# Mutating a minibinder against an Anaerolineae NUDIX protein

The target is a NUDIX domain-containing protein from an Anaerolineae bacterium, possibly just one domain of it. The site combines a helical stretch, neighboring strands and several loops, and our 94-residue minibinder faces it mainly with two helices.

Target sequence: MMDETEVAAIAKRYGQPLRRSVDLEIGQDLFLTRFVRSDDRRGEVVLALEMADGKLLLHRKDHYNPPSFRLLSGGINHNEPVLQALHREVREETNLQVEVRRFLAVIEYQMHFGEIDLPFSSYVFHVKELAGQLIPDDGEIAELRVVKPSEIFKVADELRNIPGERGYWGRWRAIAHDVVDETW

Starting binder: MRIVERFEVGDYEVEVEVTIDDDDDDDDDDEFSKRRIERIARKLIAFIKYKLEKGDLEDLEEILRKHFGGYNGSDFHFEGNNFHITLKLKKKRR

This is the structural model for those sequences.
Amino acid sequence: MMDETEVAAIAKRYGQPLRRSVDLEIGQDLFLTRFVRSDDRRGEVVLALEMADGKLLLHRKDHYNPPSFRLLSGGINHNEPVLQALHREVREETNLQVEVRRFLAVIEYQMHFGEIDLPFSSYVFHVKELAGQLIPDDGEIAELRVVKPSEIFKVADELRNIPGERGYWGRWRAIAHDVVDETW
Amino acid sequence: MRIVERFEVGDYEVEVEVTIDDDDDDDDDDEFSKRRIERIARKLIAFIKYKLEKGDLEDLEEILRKHFGGYNGSDFHFEGNNFHITLKLKKKRR
């Protein structure tokens, strides 16, 4: 559940975020896997992680062909502050330390499956590589790559064009990439 | 702890029972685990009701097996670490 006091505190430190409301249809597999079985999360962070060369870090956790690269993201535990989740996820996934540069957006989803409506919040940040050696978590991450920030819209398009049942996941994931494109 | 939802869909009487493992007997407030299981149960019940109302009964067994584990018979039983889910369908014609 989104806490407006928490959002205001983060915005005071890192900039007022773009606020976006999205109604999004999801399929039964995404509903069951992400929003029923994984209901131990109160939201997620999405990270435009700027590497030393100015490019954004992308990853994939799957082995589909073609691959589905996207910005790093991670769930926020129910009792966990948003910024704590941000730093925990970066460390767990990449072994990096980052500096938060800007609070880019809050995306308030209403996820629809038939008559069932589920609220879900994504918190989007610009973060910059500060320290550490990039060591991807090989238990979760299958591959890393980078993209110029000016080309993040291509990543969104690739996600949006994923065919079949996985396309519900892709259309969901694409939204944050559109937001990064708009707020960079 | 036991959550039971009964409803009717078409010619069926439906019972969904979620049992949270009471044998833990921990006196501390594992409130987050119980709330999580309750949220899962409520969403699963809503999903089952939706599928039944759309008449998608024939695929329901396959979907539940895919996501929650296998089961033989006319009733569905799921077992997690700390909970059990039972779905019973009974035709109303009497």

On the target, F31, L32, F35, V36, F113, I116 and L118 supply hydrophobic surface, while D29, D39 and D40 supply negative charge. All structures and binding outcomes here are computed, not measured. Every mutation is in the binder, and each mutant is compared with its parent, the best design so far.

## R39L and K51I

The R39L/K51I mutant is predicted to bind more weakly, and its placement on the target is uncertain. In the parent, R39 forms a salt bridge with target D39 and a hydrogen bond to target H78, while K51 hydrogen-bonds to target Q28. Leucine and isoleucine can do none of this, though either loss could be responsible. We keep the parent.

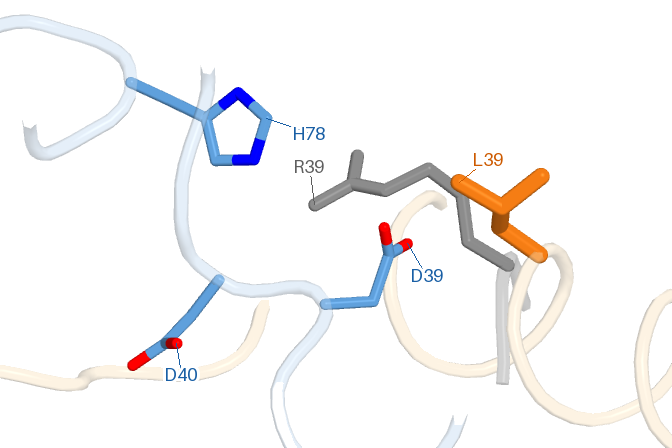
R39L overlaid on the parent's pose near target D39, D40 and H78, with the old side chain gray, the new one orange and target residues blue. Each close-up shows one of several predicted models, with close polar atoms joined by dashes; the text counts only contacts that most of the models share.

## R36M, F47L, K51A and F68L

Together, R36M, F47L, K51A and F68L are expected to reduce affinity, with no reliable binding mode. The parent's F47 lies against target F31, L32 and F113, and its F68 against target L32 and R37. Two smaller leucines may leave gaps there. The mutant also removes a positive charge beside target D40 and the hydrogen bond to Q28, so the causes cannot be separated.

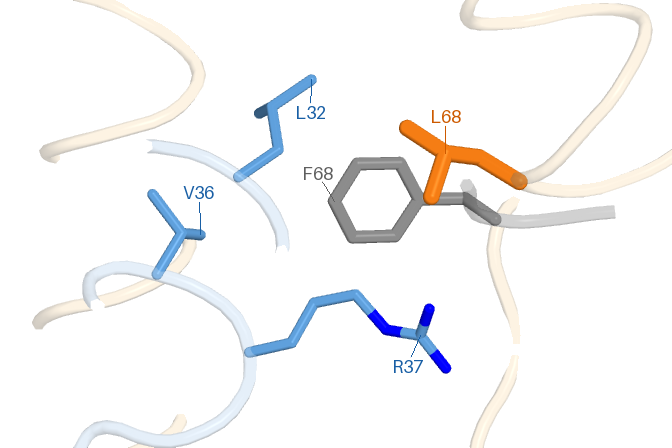
F68L laid onto the parent's pose, with target L32, V36 and R37.

## R39S, K43T, Y50F and I63M

Weaker binding is predicted for R39S, K43T, Y50F and I63M, and the pose is doubtful. Binder R39 and K43 both pair with target D39, and K43 also reaches the F35 backbone and L118. Short, neutral serine and threonine probably cannot replace them. Y50F, beside target F113, and I63M, beside target Q28, may contribute too.

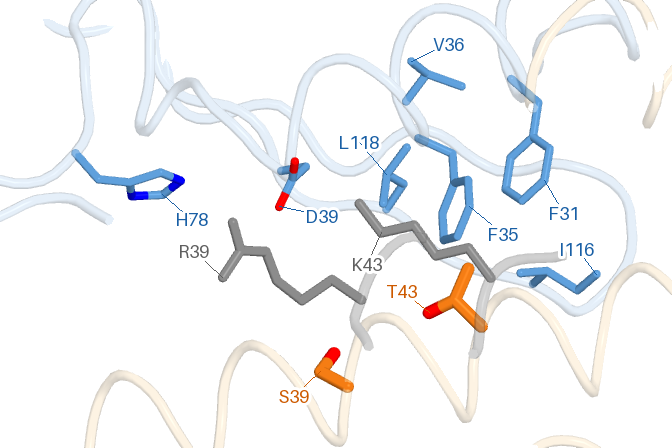
K43T and R39S near target F35, D39, H78 and L118.

## R36L and Y50R

The R36L/Y50R pair is expected to reduce affinity and yields no dependable complex. Binder R36 rests against target D40, an acidic neighbor with little to offer leucine. Y50 covers target F113 and G114, where a flexible, charged arginine is plausibly a poor substitute for a ring.

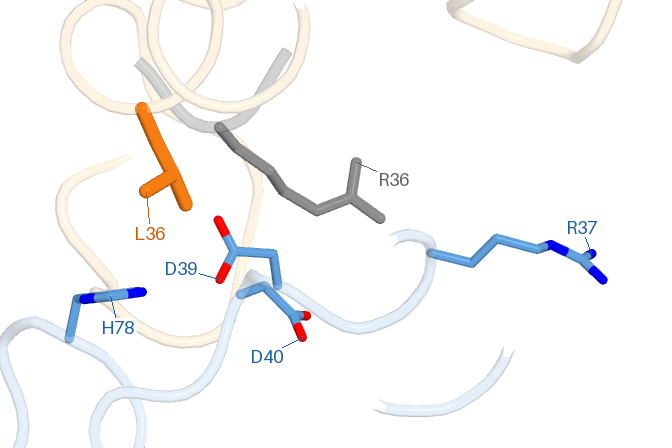
R36L overlaid on the parent's pose, near target R37, D39, D40 and H78.

## K43R, A46E, F47Y and K51R

With K43R, A46E, F47Y and K51R, the binder is predicted to bind more weakly, in an uncertain orientation. Both arginines preserve charge but change the hydrogen-bonding geometry. A46E puts an acid where alanine touches target I116, and F47Y adds a hydroxyl by target F31, L32 and F113. Polar groups may be costly on this greasy surface.

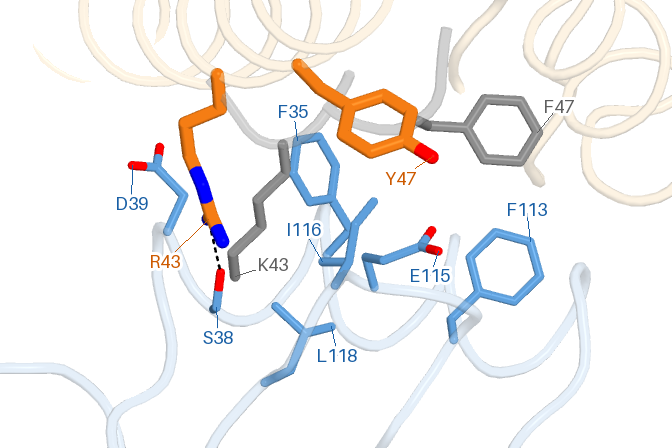
K43R and F47Y with target F35, D39, F113, I116 and L118.

## F47L and I63T

F47L plus I63T is expected to reduce affinity, again without a trustworthy pose. Leucine is hydrophobic, but may not span target F31, L32 and F113 as the ring does. Threonine also offers less nonpolar surface than isoleucine beside target Q28, so position 47 cannot take all the blame.

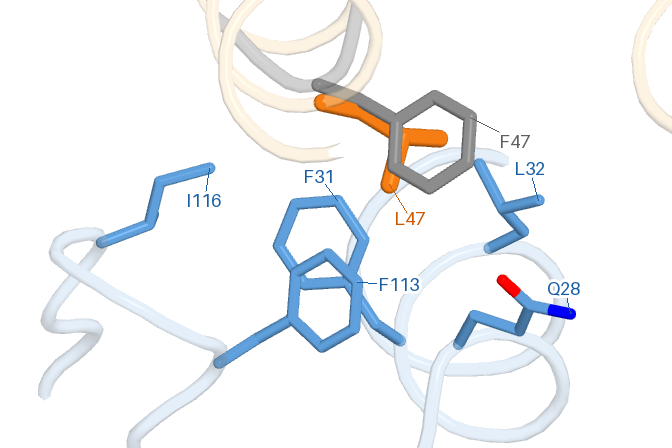
F47L laid onto the parent's pose, among target Q28, F31, L32, F113 and I116.

## Y50F

On its own, Y50F is predicted to bind more weakly, with the placement in doubt. Only a hydroxyl is removed. The parent's tyrosine lies against target F113 and G114 with no identified hydrogen bond to the target, so the contacts do not explain the result.

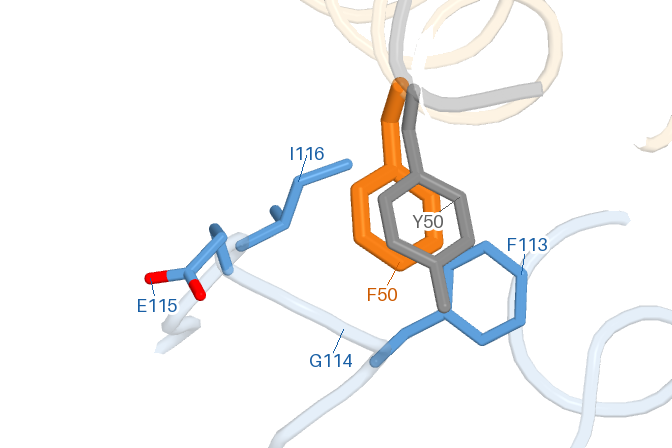
Y50F overlaid on the parent's pose, beside target F113, G114, E115 and I116.

## F32K, R36F, L44E and A46S

The mutant carrying F32K, R36F, L44E and A46S is expected to reduce affinity and finds no convincing pose. It trades the ring by target N79 for a charge, and the charge by target D40 for a ring. It also puts polar groups where L44 grazes target V36 and A46 meets target I116. Any of these could be a mismatch.

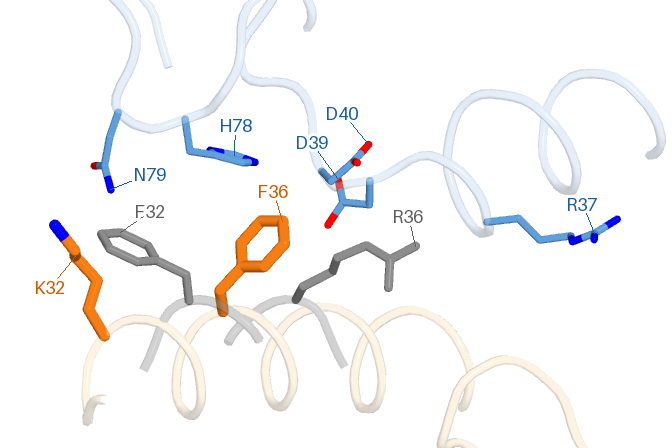
R36F and F32K laid onto the parent's pose, near target D39, D40, H78 and N79.

## R39K and F47N

For R39K with F47N, binding is predicted to be weaker and the geometry is unreliable. Lysine keeps the charge but may not engage target D39 and H78 together as arginine does. The likelier problem is asparagine, which is small and polar where phenylalanine meets three hydrophobic target residues.

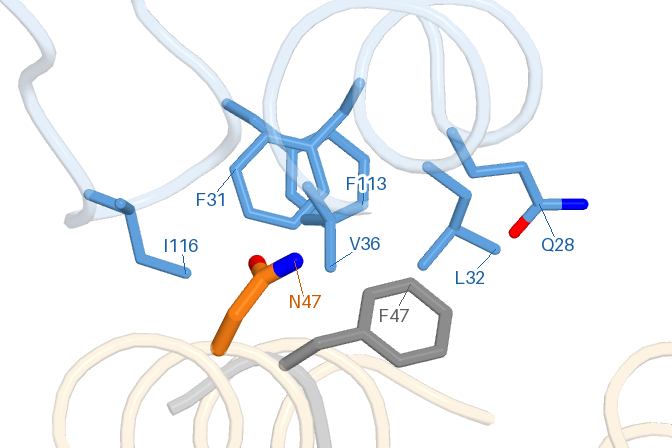
F47N overlaid on the parent's pose, with target F31, L32, V36 and F113.

## F32W, R36Q, F47Y and I63H

Combining F32W, R36Q, F47Y and I63H is expected to reduce affinity, leaving the binding mode unresolved. Rings grow or appear beside target N79 and Q28, the charge by target D40 disappears, and a hydroxyl again enters the hydrophobic patch. Crowding or polarity could be at fault. The starting design remains the parent.

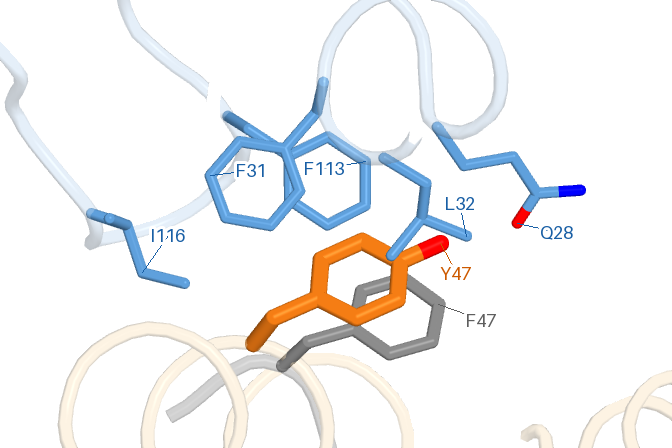
F47Y laid onto the parent's pose, among target Q28, F31, L32 and F113.

## F32Y and S33Q

The F32Y/S33Q mutant is predicted to bind more tightly. Where F32 leans on target N79, Y32 leans on target H78, and binder R36 exchanges its contact with target D40 for a salt bridge to D39. Position 33 makes no consistent target contact before or after. Tyrosine may suit this polar loop, although its effect is not isolated. Both mutations are carried forward.

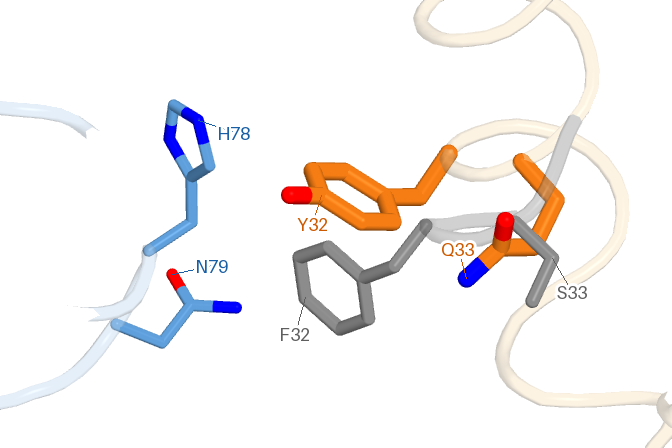
F32Y and S33Q with target H78 and N79.

## K43H

K43H is expected to enhance affinity. In the current parent, K43 forms a salt bridge with target D40. Histidine gives that up, but keeps the hydrogen bond to the target's F35 backbone and the contact with L118, and adds one with F31. A compact ring that can hydrogen-bond seems to suit this spot.

Nearby, binder R39 switches its salt bridge from target D40 to D39, binder R36 loses its bridge to D39, and binder F68 meets target V36. This mutant becomes the parent.

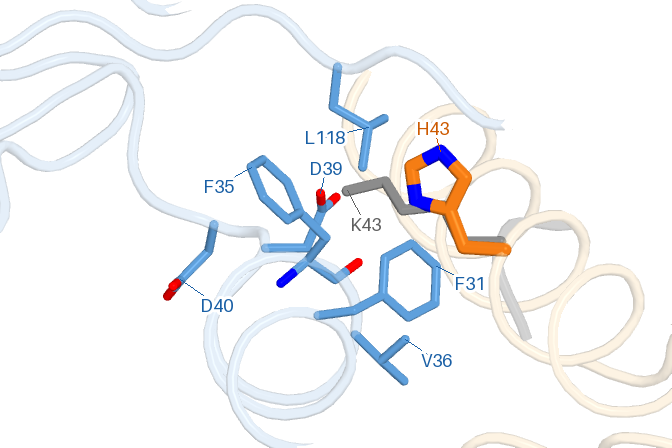
K43H among target F31, F35, V36, D39, D40 and L118.

## V4I

V4I leaves predicted affinity about the same. This position in the binder's first strand has no lasting target contact with either side chain. Elsewhere, binder F83 gains a contact with target R37 and Y50 loses one with target G114. The mutation is not kept.

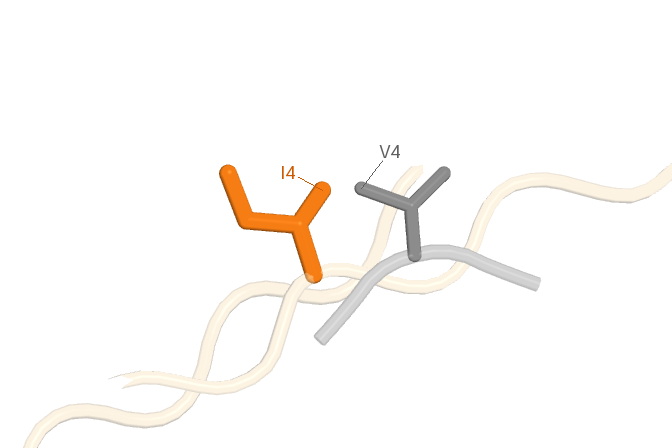
V4I, with no target residue close enough to draw.

## F78Y

Predicted binding is essentially unchanged by F78Y. The phenylalanine, in the binder's fourth strand, makes no regular target contact, and tyrosine only brushes target R37. Binder H43 meanwhile loses touch with target F31. The parent stays as it is.

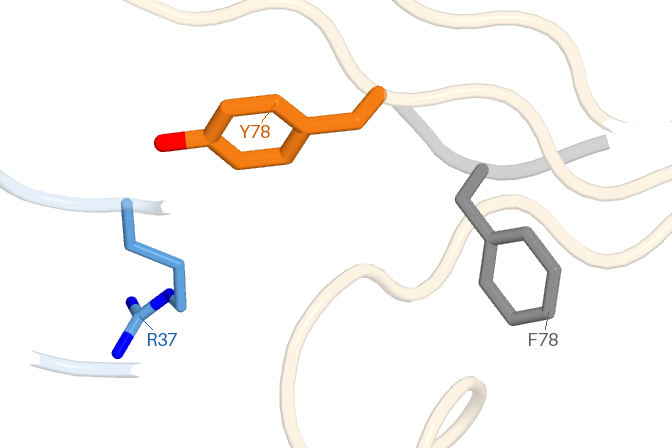
F78Y beside target R37, with the old binder laid onto the new pose.

## D25L, A46I, I63V and F78Y

With D25L, A46I, I63V and F78Y, the mutant is predicted to bind more tightly. I46 keeps alanine's contact with target I116, and its larger hydrophobic side chain may fit more snugly. V63 still meets target Q28, Y78 grazes target R37, and loop position 25 stays out of steady contact. Binder Y50 loses its contact with target G114.

Since F78Y alone changes little, the gain probably involves the other mutations, but none can be singled out. All four are kept.

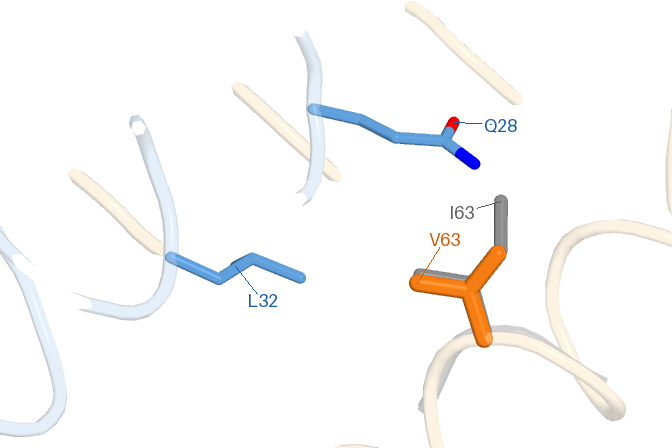
I63V beside target Q28 and L32.

## K51M and T86H

K51M with T86H is expected to enhance affinity. Methionine gives up lysine's hydrogen bond to target Q28 and only skims that residue, while strand position 86 has no consistent target contact either way. Binder Y50 regains target G114, but the contacts offer no clear explanation. The Q28 hydrogen bond appears dispensable in this background, and both mutations are kept.

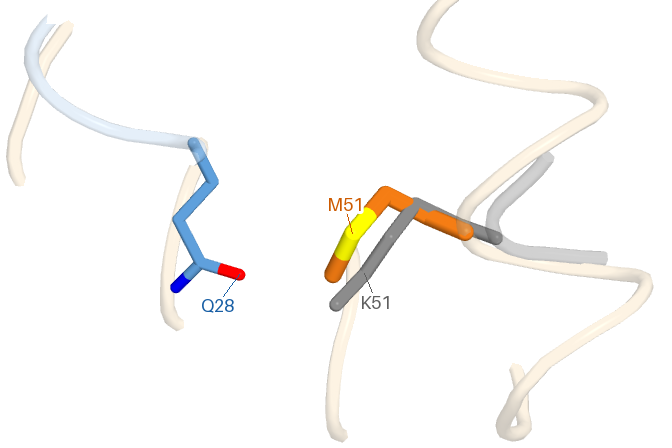
K51M next to target Q28.

## The resulting design

The best design overall carries D25L, F32Y, S33Q, K43H, A46I, K51M, I63V, F78Y and T86H. It is predicted to bind far more tightly than the starting binder, with a confidently modelled interface.

Final binder: MRIVERFEVGDYEVEVEVTIDDDDLDDDDDEYQKRRIERIARHLIIFIKYMLEKGDLEDLEEVLRKHFGGYNGSDFHYEGNNFHIHLKLKKKRR

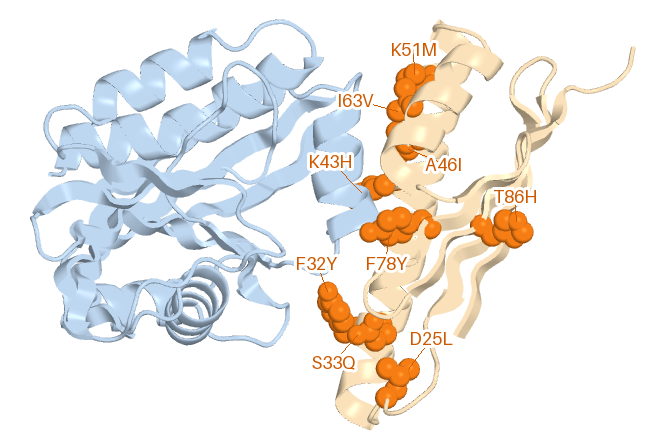
The whole final complex, with the target pale blue, the binder pale orange and side chains that differ from the start as orange spheres.

## What this target wants

The predictions favor a hydrophobic center on the binder's first helix: F47 against target F31, L32 and F113, I46 against I116, L44 against V36, and Y50 over F113 and G114. Histidine is preferred to lysine at binder position 43, where it combines ring packing with a hydrogen bond to the target's F35 backbone.

Around that center, they favor complementary charges and polar rings. In the final model, binder R36 pairs with target D40, R39 with D39, and K66 with D29. Binder H67 hydrogen-bonds to target D29 and R37, Y32 rests against H78, and Y78 and F83 lie against R37.

The predictions argue against Y50F, at least in the starting design. They also discourage replacing binder F47, R36 or R39, or putting polar residues at positions 44 and 46, although those warnings all come from mutants with several changes at once.